User: A phenylalanine on one strand of the target, the transcriptional regulator MraZ, marks the site where this 64-residue minibinder sits.

The target sequence is: MFLGTFEHSLDEKGRLILPSAFREQFRAGAFLTESLDGCLSLMTESIFKEQVAEKQQLARAGRIARNQLRAFAAGSTRVTPDKQGRIPVSLDQRDFAGISKACVINGAITHLEVWSHDRWAELGGEGREALIAGDDTDIHLRLLLGQENQT

The starting binder is: SKEAREALIEALKAILKYYLRKYLQLARILDRGEKPNPKEFPFSISEYANIVEALVEAIKALRQ

Predicted starting complex, target first:
Amino acid sequence: MFLGTFEHSLDEKGRLILPSAFREQFRAGAFLTESLDGCLSLMTESIFKEQVAEKQQLARAGRIARNQLRAFAAGSTRVTPDKQGRIPVSLDQRDFAGISKACVINGAITHLEVWSHDRWAELGGEGREALIAGDDTDIHLRLLLGQENQT
Amino acid sequence: SKEAREALIEALKAILKYYLRKYLQLARILDRGEKPNPKEFPFSISEYANIVEALVEAIKALRQ
């Protein structure tokens, strides 16, 4: 389970320190992927395998193009946090997500999202207002349970 | 009864909200490299996470 929003920066070698609350969950390794939302996604190995299996099944059924599966695989790197909890972010991944230095790491329940600070700020809205106020509990509560009118 | 089940769900949501707030606060304290006050945070970050997950599972089970 990944929750909370944290501001971190790439170091000079293009490494990103993970929030300390999440480091143990990635100790055995993780996959950093390119998201259609314009951010990066950091997944445990089990979640990544589920994503690959789902995309393979959709491709076999003709529901997605094989090029989408290839693009997902090509945009993915296997990473393992170092002793300080840092992961490398490739130049291609930084270019894809628009990341130069400042990042926002957001818990998306099943995985982490890594956003450029500028792209995160452009999202705006309820999430940004709650972060500014310093209490995002209700936003995360709705995320975990879904809204009543959605179920 | 439906009314009793809905009252239980609302009670569990209130408990969930309390522990979720504690989890989020603790996660931020740890991320800043600070030591949490053990009187305010008697559990570890993983223990708070387990409580939150259990409450979410209980509420979802009651909604089915």
């Amino acid at each position: 389970m990944f929750l909370g929003t944290f501001e971190h920066s790439l170091d000079e070698k293009g490494r990103l320190i993970l929030p300390s609350a999440f480091r143990e969950q990635f100790r055995a390794g993780a996959f950093l992927t390119e998201s259609l939302d314009g951010c990066l996604s950091l997944m445990t190995e089990s979640i990544f395998k589920e994503q690959v299996a789902e995309k393979q099944q959709l491709a076999r059924a003709g529901r997605i193009a094989r090029n989408q599966l290839r693009a997902f695989a090509a945009g993915s790197t296997r990473v393992t946090p170092d002793k300080q909890g840092r992961i490398p972010v490739s130049l291609d991944q930084r270019d894809f997500a628009g990341i130069s230095k400042a990042c926002v790491i957001n818990g998306a329940i099943t995985h982490l999202e890594v956003w450029s600070h500028d792209r995160w700020a452009e999202l705006g809205g309820e999430g940004r207002e709650a972060l500014i106020a310093g209490d995002d509990t209700d936003i995360h509560l709705r995320l975990l349970l879904g809204q009543e009118n959605q179920t | 009864s439906k009314e009793a089940r809905e009252a239980l769900i609302e009670a569990l949501k209130a408990i969930l909200k309390y522990y979720l707030r504690k989890y989020l606060q603790l996660a931020r304290i740890l991320d800043r490299g600070e030591k949490p006050n053990p009187k305010e945070f008697p559990f570890s970050i993983s223990e708070y996470a387990n409580i939150v997950e259990a409450l979410v599972e209980a509420i979802k089970a009651l909604r089915q």

How do they meet?

Reply: Every structure and outcome here is computed, with no binding measured. The binder's first helix runs from target Phe6 to a target helix bearing Leu141, Leu144 and Leu145, passing the acidic Asp135, Asp136 and Asp138. Its second helix reaches target Met1, Leu144, Leu145 and Glu148.

User: What does p.Ala27Met do in the binder's first helix?

Reply: The variant ranks higher than the start and becomes the best design so far. Alanine reaches only target Phe6, whereas methionine also meets Leu3, Ala21 and Phe22, probably filling a hydrophobic hollow. Elsewhere, binder Arg21 gains target Thr137, Arg28 gains Phe6, and Asp31 bonds to the Ser20 backbone. Binder Tyr23 and Val56 lose target Met1 and Leu145, respectively.

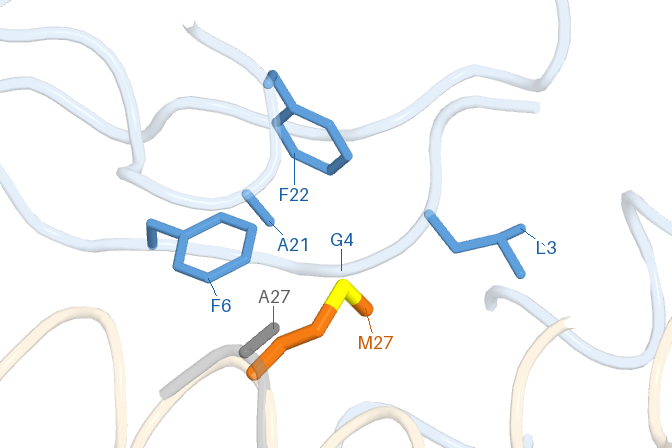
The p.Ala27Met replacement, old side chain gray and new orange, with target Leu3, Phe6, Ala21 and Phe22 in blue. In every panel, a dashed line is a polar contact in that particular model; the text goes by what most predictions agree on, which may be fewer bonds.

User: And p.Met27Trp at the same position?

Reply: It ranks far lower, so methionine stays. The fit against target Leu3, Phe6, Ala21 and Phe22 gives way to an uncertain placement of the binder. Tryptophan's rigid double ring is probably too bulky for a space that a flexible chain can enter.

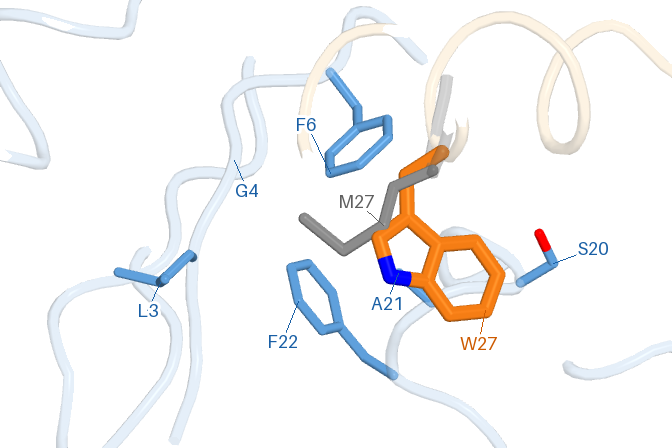
The p.Met27Trp replacement beside target Leu3, Phe6, Ala21 and Phe22.

User: What about p.Leu16Lys, earlier in that helix?

Reply: This variant falls far below the best design so far. Leucine lies against target Leu141 and Leu145, and with lysine no reliable arrangement emerges. Burying a charge among leucines is likely to be costly.

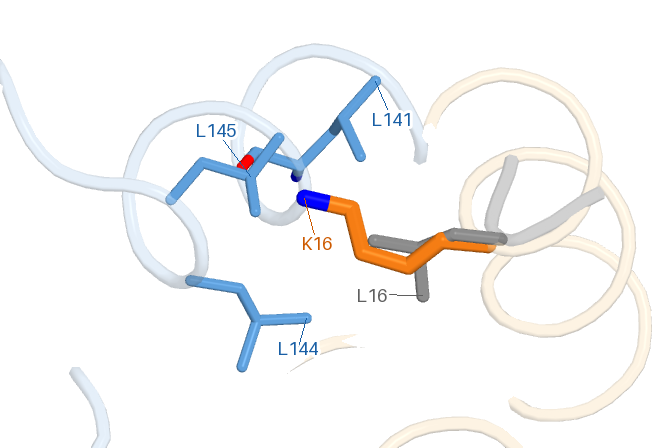
The p.Leu16Lys variant laid onto the earlier design's pose, with target Leu141, Leu144 and Leu145.

User: How does p.Leu20Asn fare, one turn along?

Reply: Far lower in rank. Binder Leu20 nestles among target Thr137, His140, Leu141 and Leu144, while the asparagine variant cannot be placed with confidence. A polar amide presumably makes a poor substitute for that nonpolar surface.

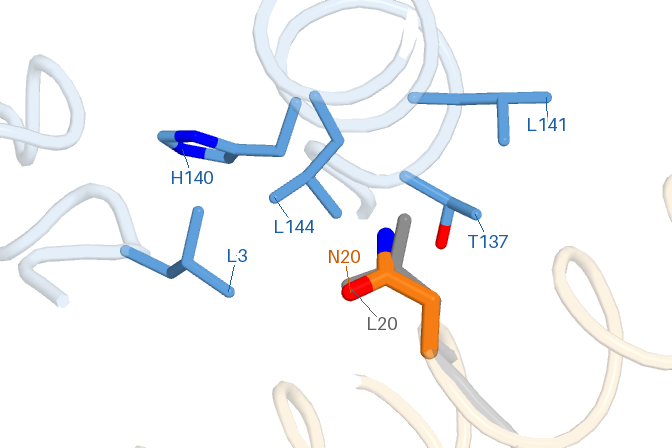
The p.Leu20Asn variant laid onto the earlier design's pose, with target Thr137, His140, Leu141 and Leu144.

User: What happens with p.Leu16Phe?

Reply: It ranks far lower. Leucine's contacts with target Leu141 and Leu145 have no dependable counterpart, because the predicted complex is uncertain. Phenylalanine is hydrophobic too, which suggests that size and shape matter here as well as polarity.

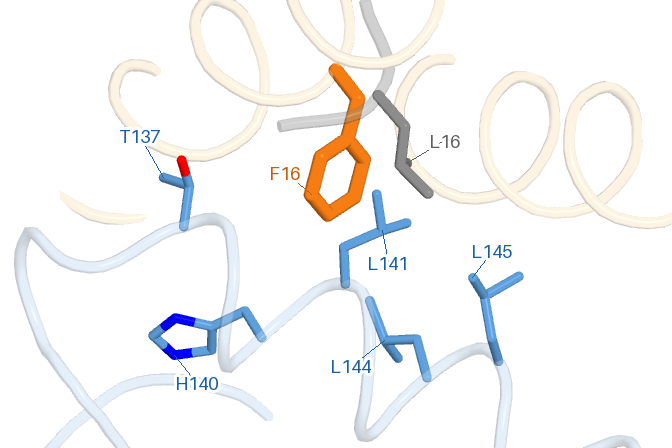
The p.Leu16Phe replacement near target Leu141, Leu144 and Leu145.

User: And p.Arg28Ala, toward the end of the first helix?

Reply: That variant ranks lower. In the best design so far, arginine rests against target Phe6 and hydrogen-bonds to the Gly134 backbone. Alanine keeps no consistent hold on the target, apparently being too short to reach either.

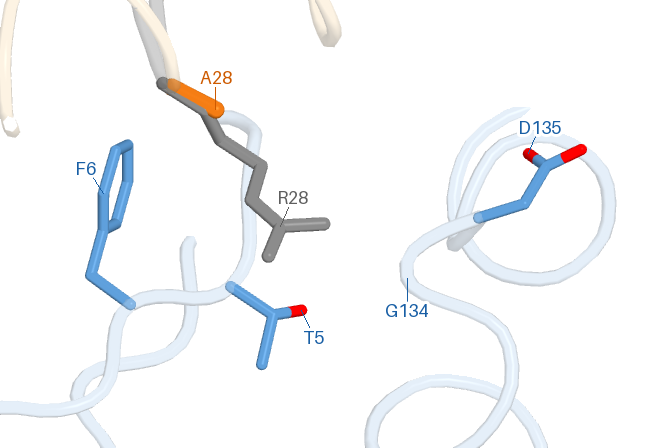
The p.Arg28Ala replacement with target Phe6 and Gly134.

User: What does p.Arg21Lys change?

Reply: The rank stays about level, and arginine is retained. Binder Arg21 leans on target Thr137, whereas lysine forms a salt bridge with Asp135. Either long, positive side chain seems to suit this acidic edge.

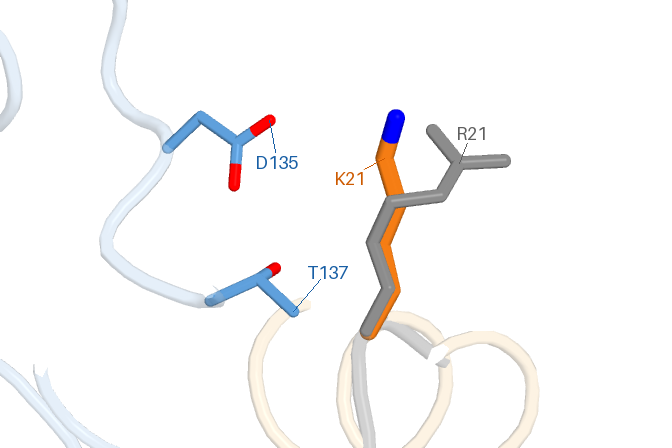
The p.Arg21Lys replacement with target Asp135 and Thr137.

User: In the second helix, what about p.Ala49Ile?

Reply: It ranks about the same and is not carried forward. Alanine only grazes target Met1, and isoleucine grazes Met1 and Leu3, while binder Met27 loses its contact with Leu3. The extra bulk appears to add little useful packing.

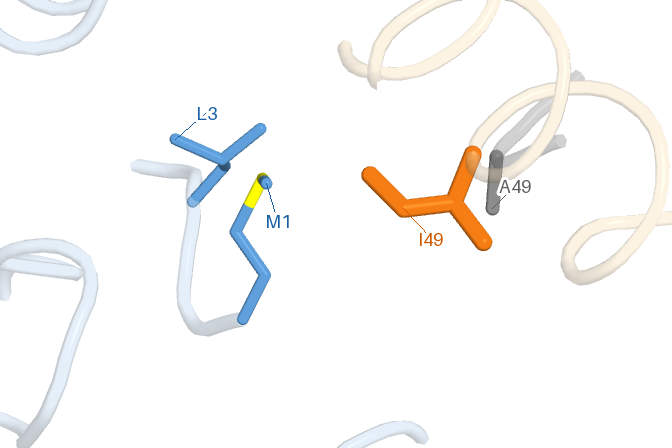
The p.Ala49Ile replacement near target Met1 and Leu3.

User: Back in the first helix, how does p.Leu24His do?

Reply: The variant ranks far lower. Leucine sits between target Leu3, Asp136 and Thr137, linking the two parts of the site. With histidine, the binder's position becomes doubtful, perhaps because a flat, polar ring fits that junction poorly.

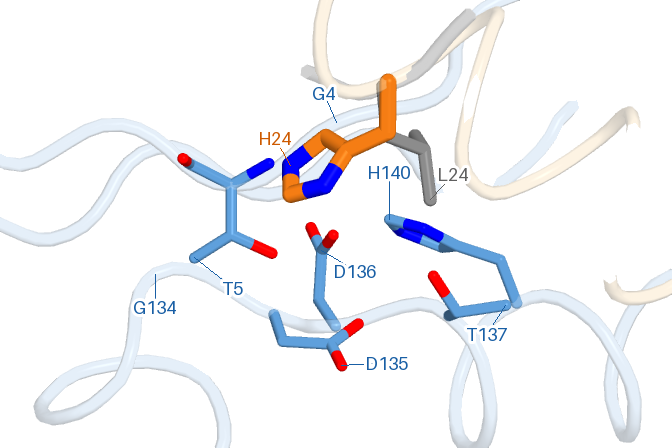
The p.Leu24His replacement near target Asp136, Thr137 and His140.

User: And p.Arg63Tyr, at the end of the second helix?

Reply: Tyrosine ranks lower. Arginine donates a hydrogen bond to the target's Leu145 backbone and pairs with Glu148. Tyrosine, which has no positive charge to offer, makes no lasting contact, and losing those polar links plausibly explains the drop.

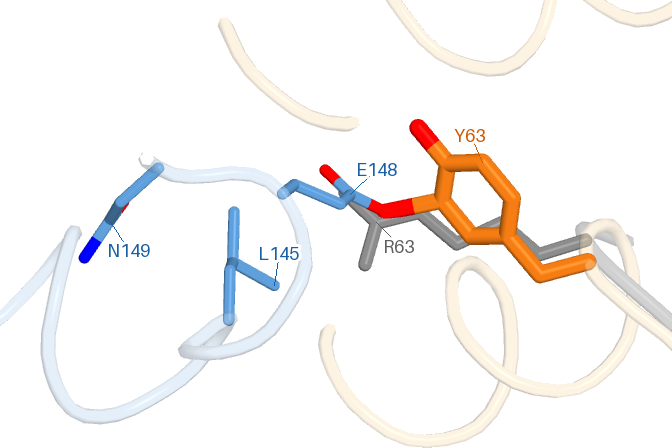
The p.Arg63Tyr replacement with target Leu145 and Glu148.

User: What comes of p.Ile59Val in that helix?

Reply: The ranking is essentially unchanged, so isoleucine stays. Both side chains touch target Leu145, suggesting that isoleucine's additional carbon contributes little.

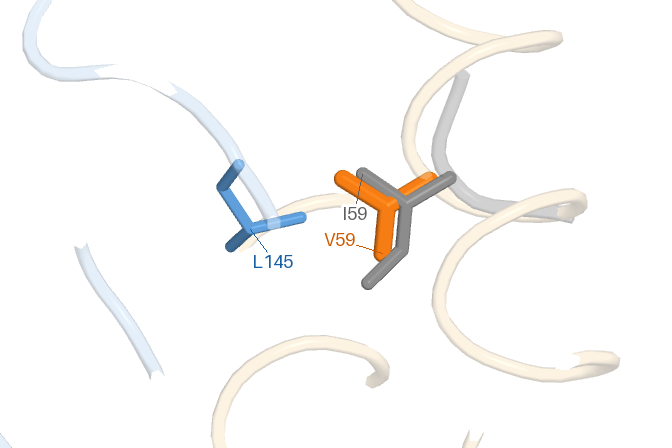
The p.Ile59Val replacement beside target Leu145.

User: How about p.Lys13His, early in the first helix?

Reply: It ranks below the best design so far. Lysine lies along target Leu145, while histidine touches Leu141 instead, and binder Arg63 loses its bond to the Leu145 backbone. The shorter ring may support this end of the interface less well.

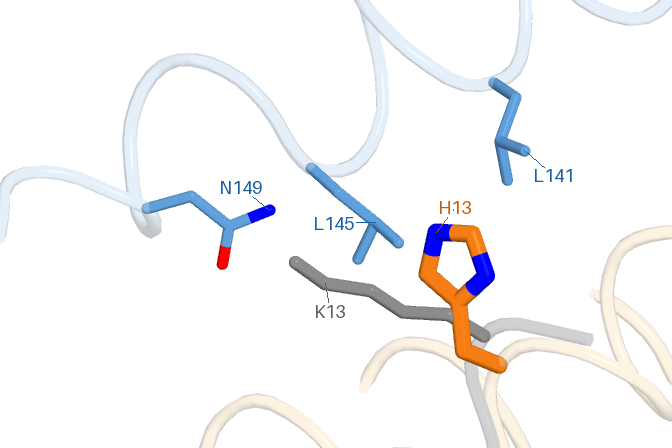
The p.Lys13His replacement with target Leu141 and Leu145.

User: Where does p.Leu20Phe land?

Reply: Far lower in the ranking. Leucine's seat among target Thr137, His140, Leu141 and Leu144 yields to an unresolved binding arrangement. Taken with asparagine, this suggests a space that wants both leucine's nonpolar character and its dimensions.

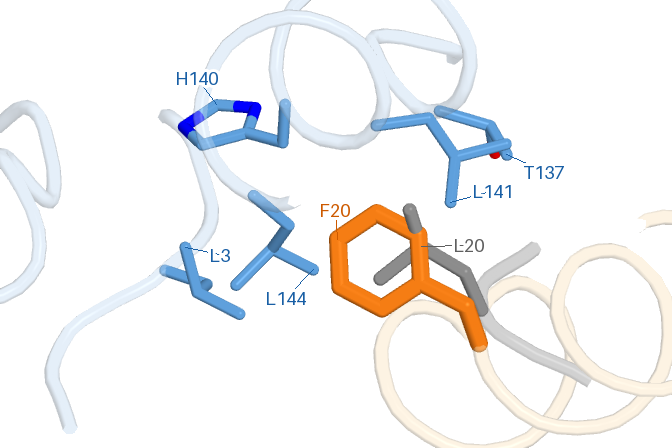
The p.Leu20Phe replacement among target Thr137, His140, Leu141 and Leu144.

User: What is the result of p.Arg28Lys?

Reply: This variant ranks higher and is now the best design so far. Lysine keeps the contact with target Phe6 and trades arginine's bond to the Gly134 backbone for a salt bridge with Asp136. It seems to supply the reach that alanine lacks, with its charge better placed than arginine's in this design.

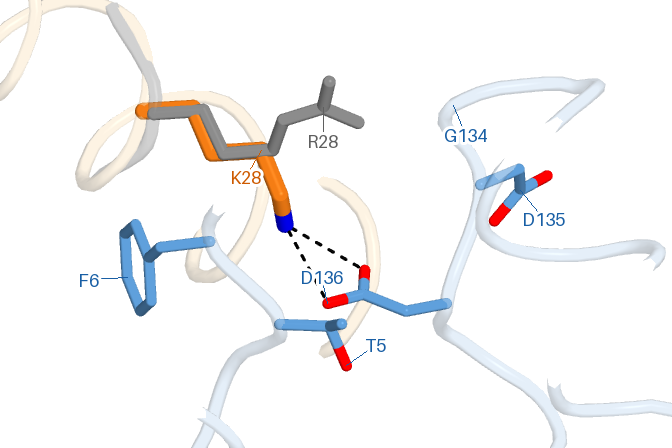
The p.Arg28Lys replacement with target Phe6, Gly134 and Asp136.

User: With that lysine present, what does p.Met27Ala do?

Reply: It ranks lower, and methionine remains. Alanine keeps target Phe6 but gives up Leu3, Ala21 and Phe22. Binder Lys28 also loses Phe6, although Val52 picks up target Met1. This supports the inference that filling the hollow is what makes methionine useful.

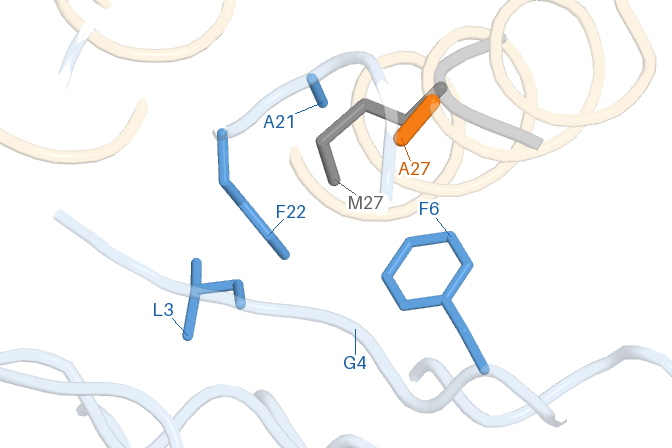
The p.Met27Ala replacement with target Leu3, Phe6, Ala21 and Phe22.

User: And p.Leu24Tyr?

Reply: Tyrosine puts the variant far lower. Where leucine meets target Leu3, Asp136 and Thr137, the prediction no longer settles on a trustworthy complex. As with histidine, a rigid ring carrying a polar group probably mismatches the space.

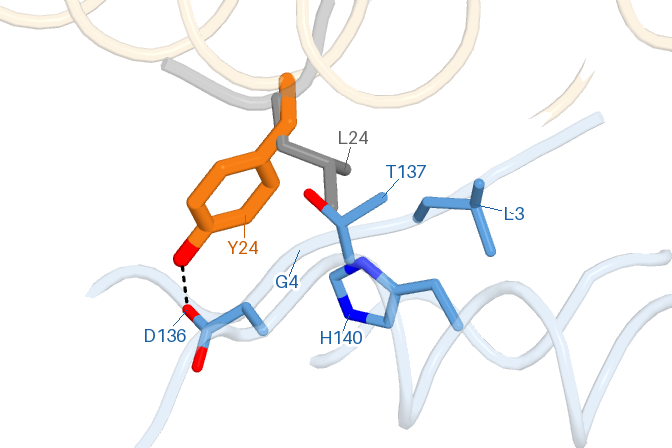
The p.Leu24Tyr replacement near target Leu3, Asp136 and Thr137.

User: What about p.Leu30Glu, near the end of the first helix?

Reply: It ranks higher, giving a new best design so far. Leucine and glutamate each only brush target Ser20, and binder Met27 loses target Leu3, so the contacts do not explain the gain. A charged residue may simply suit this peripheral position better.

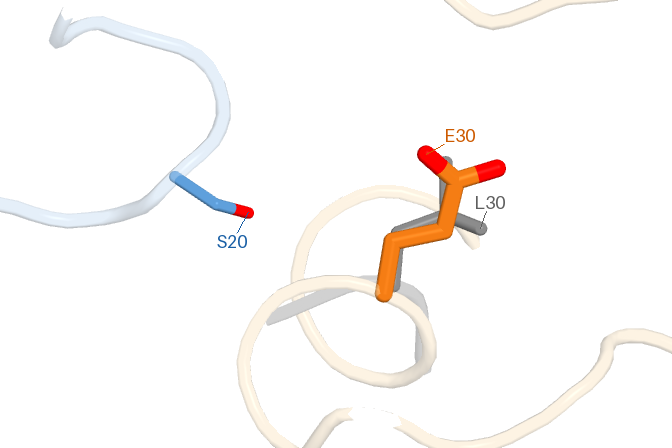
The p.Leu30Glu replacement beside target Ser20.

User: How does p.Leu16Phe behave with Lys28 and Glu30 in the binder?

Reply: Again it ranks far lower. This time its contacts can be read: the ring keeps target Leu141 but exchanges Leu145 for Leu144. Binder Lys13 shifts from target Leu145 to Leu141, Lys17 shifts from Leu141 to Thr137, Leu20 loses Leu141, and Ile45 gains target Ala21. The larger ring appears to push its neighbors out of register.

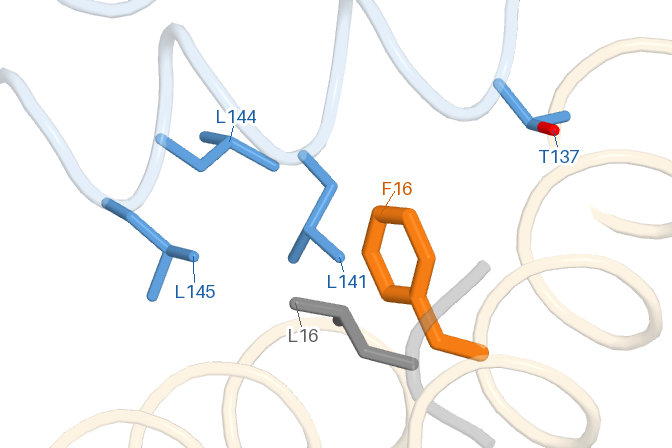
The p.Leu16Phe replacement with target Thr137, Leu141, Leu144 and Leu145.

User: And p.Ala49Leu in the second helix?

Reply: The variant ranks lower, so alanine stays. Alanine skims target Met1, and leucine skims Met1 and Leu3. Isoleucine does the same without a drop, so these contacts leave the difference unexplained.

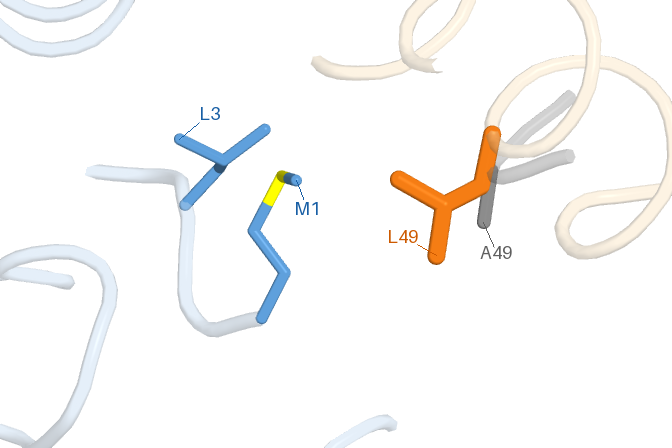
The p.Ala49Leu replacement near target Met1 and Leu3.

User: Which design is best overall?

Reply: The one carrying p.Ala27Met, p.Arg28Lys and p.Leu30Glu. It ranks far higher than the start, and its interface is predicted with confidence.

Its sequence is: SKEAREALIEALKAILKYYLRKYLQLMKIEDRGEKPNPKEFPFSISEYANIVEALVEAIKALRQ

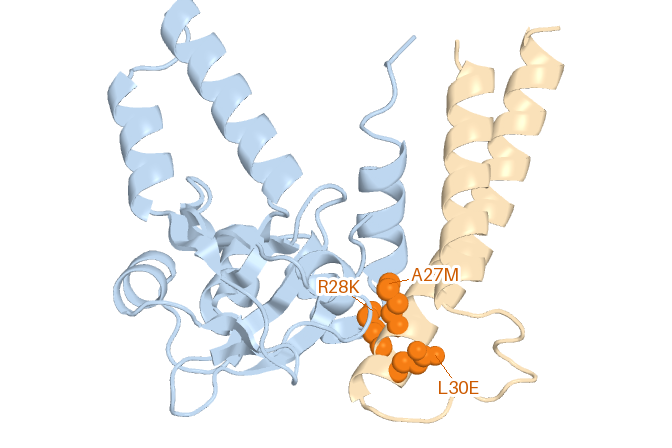
The whole final complex, target pale blue and binder pale orange, with side chains that differ from the start as orange spheres.

User: What does this target want from a binder?

Reply: The predictions favor a stripe of leucines at binder positions 16, 20 and 24, running from the target's Leu141, Leu144 and Leu145 toward Thr137 and Leu3. At position 27 they favor methionine, long and flexible enough to meet target Phe6, Ala21 and Phe22.

Around that core, they favor long, positive side chains: binder Lys28 for target Phe6 and Asp136, Arg63 for Glu148 and the Leu145 backbone, Lys13 along Leu145, and arginine or lysine at 21 near Asp135. Binder Lys17 pairs with target Asp138, and Asp31 bonds to His8 and Ser20, though neither is varied here. Glutamate is preferred to leucine at binder position 30, and either isoleucine or valine serves at 59.

The predictions disfavor aromatic rings at binder positions 16, 20, 24 and 27, and charged or polar replacements in the leucine stripe. They also weigh against shrinking 27 or 28 to alanine, and against histidine at 13, tyrosine at 63 and leucine at 49.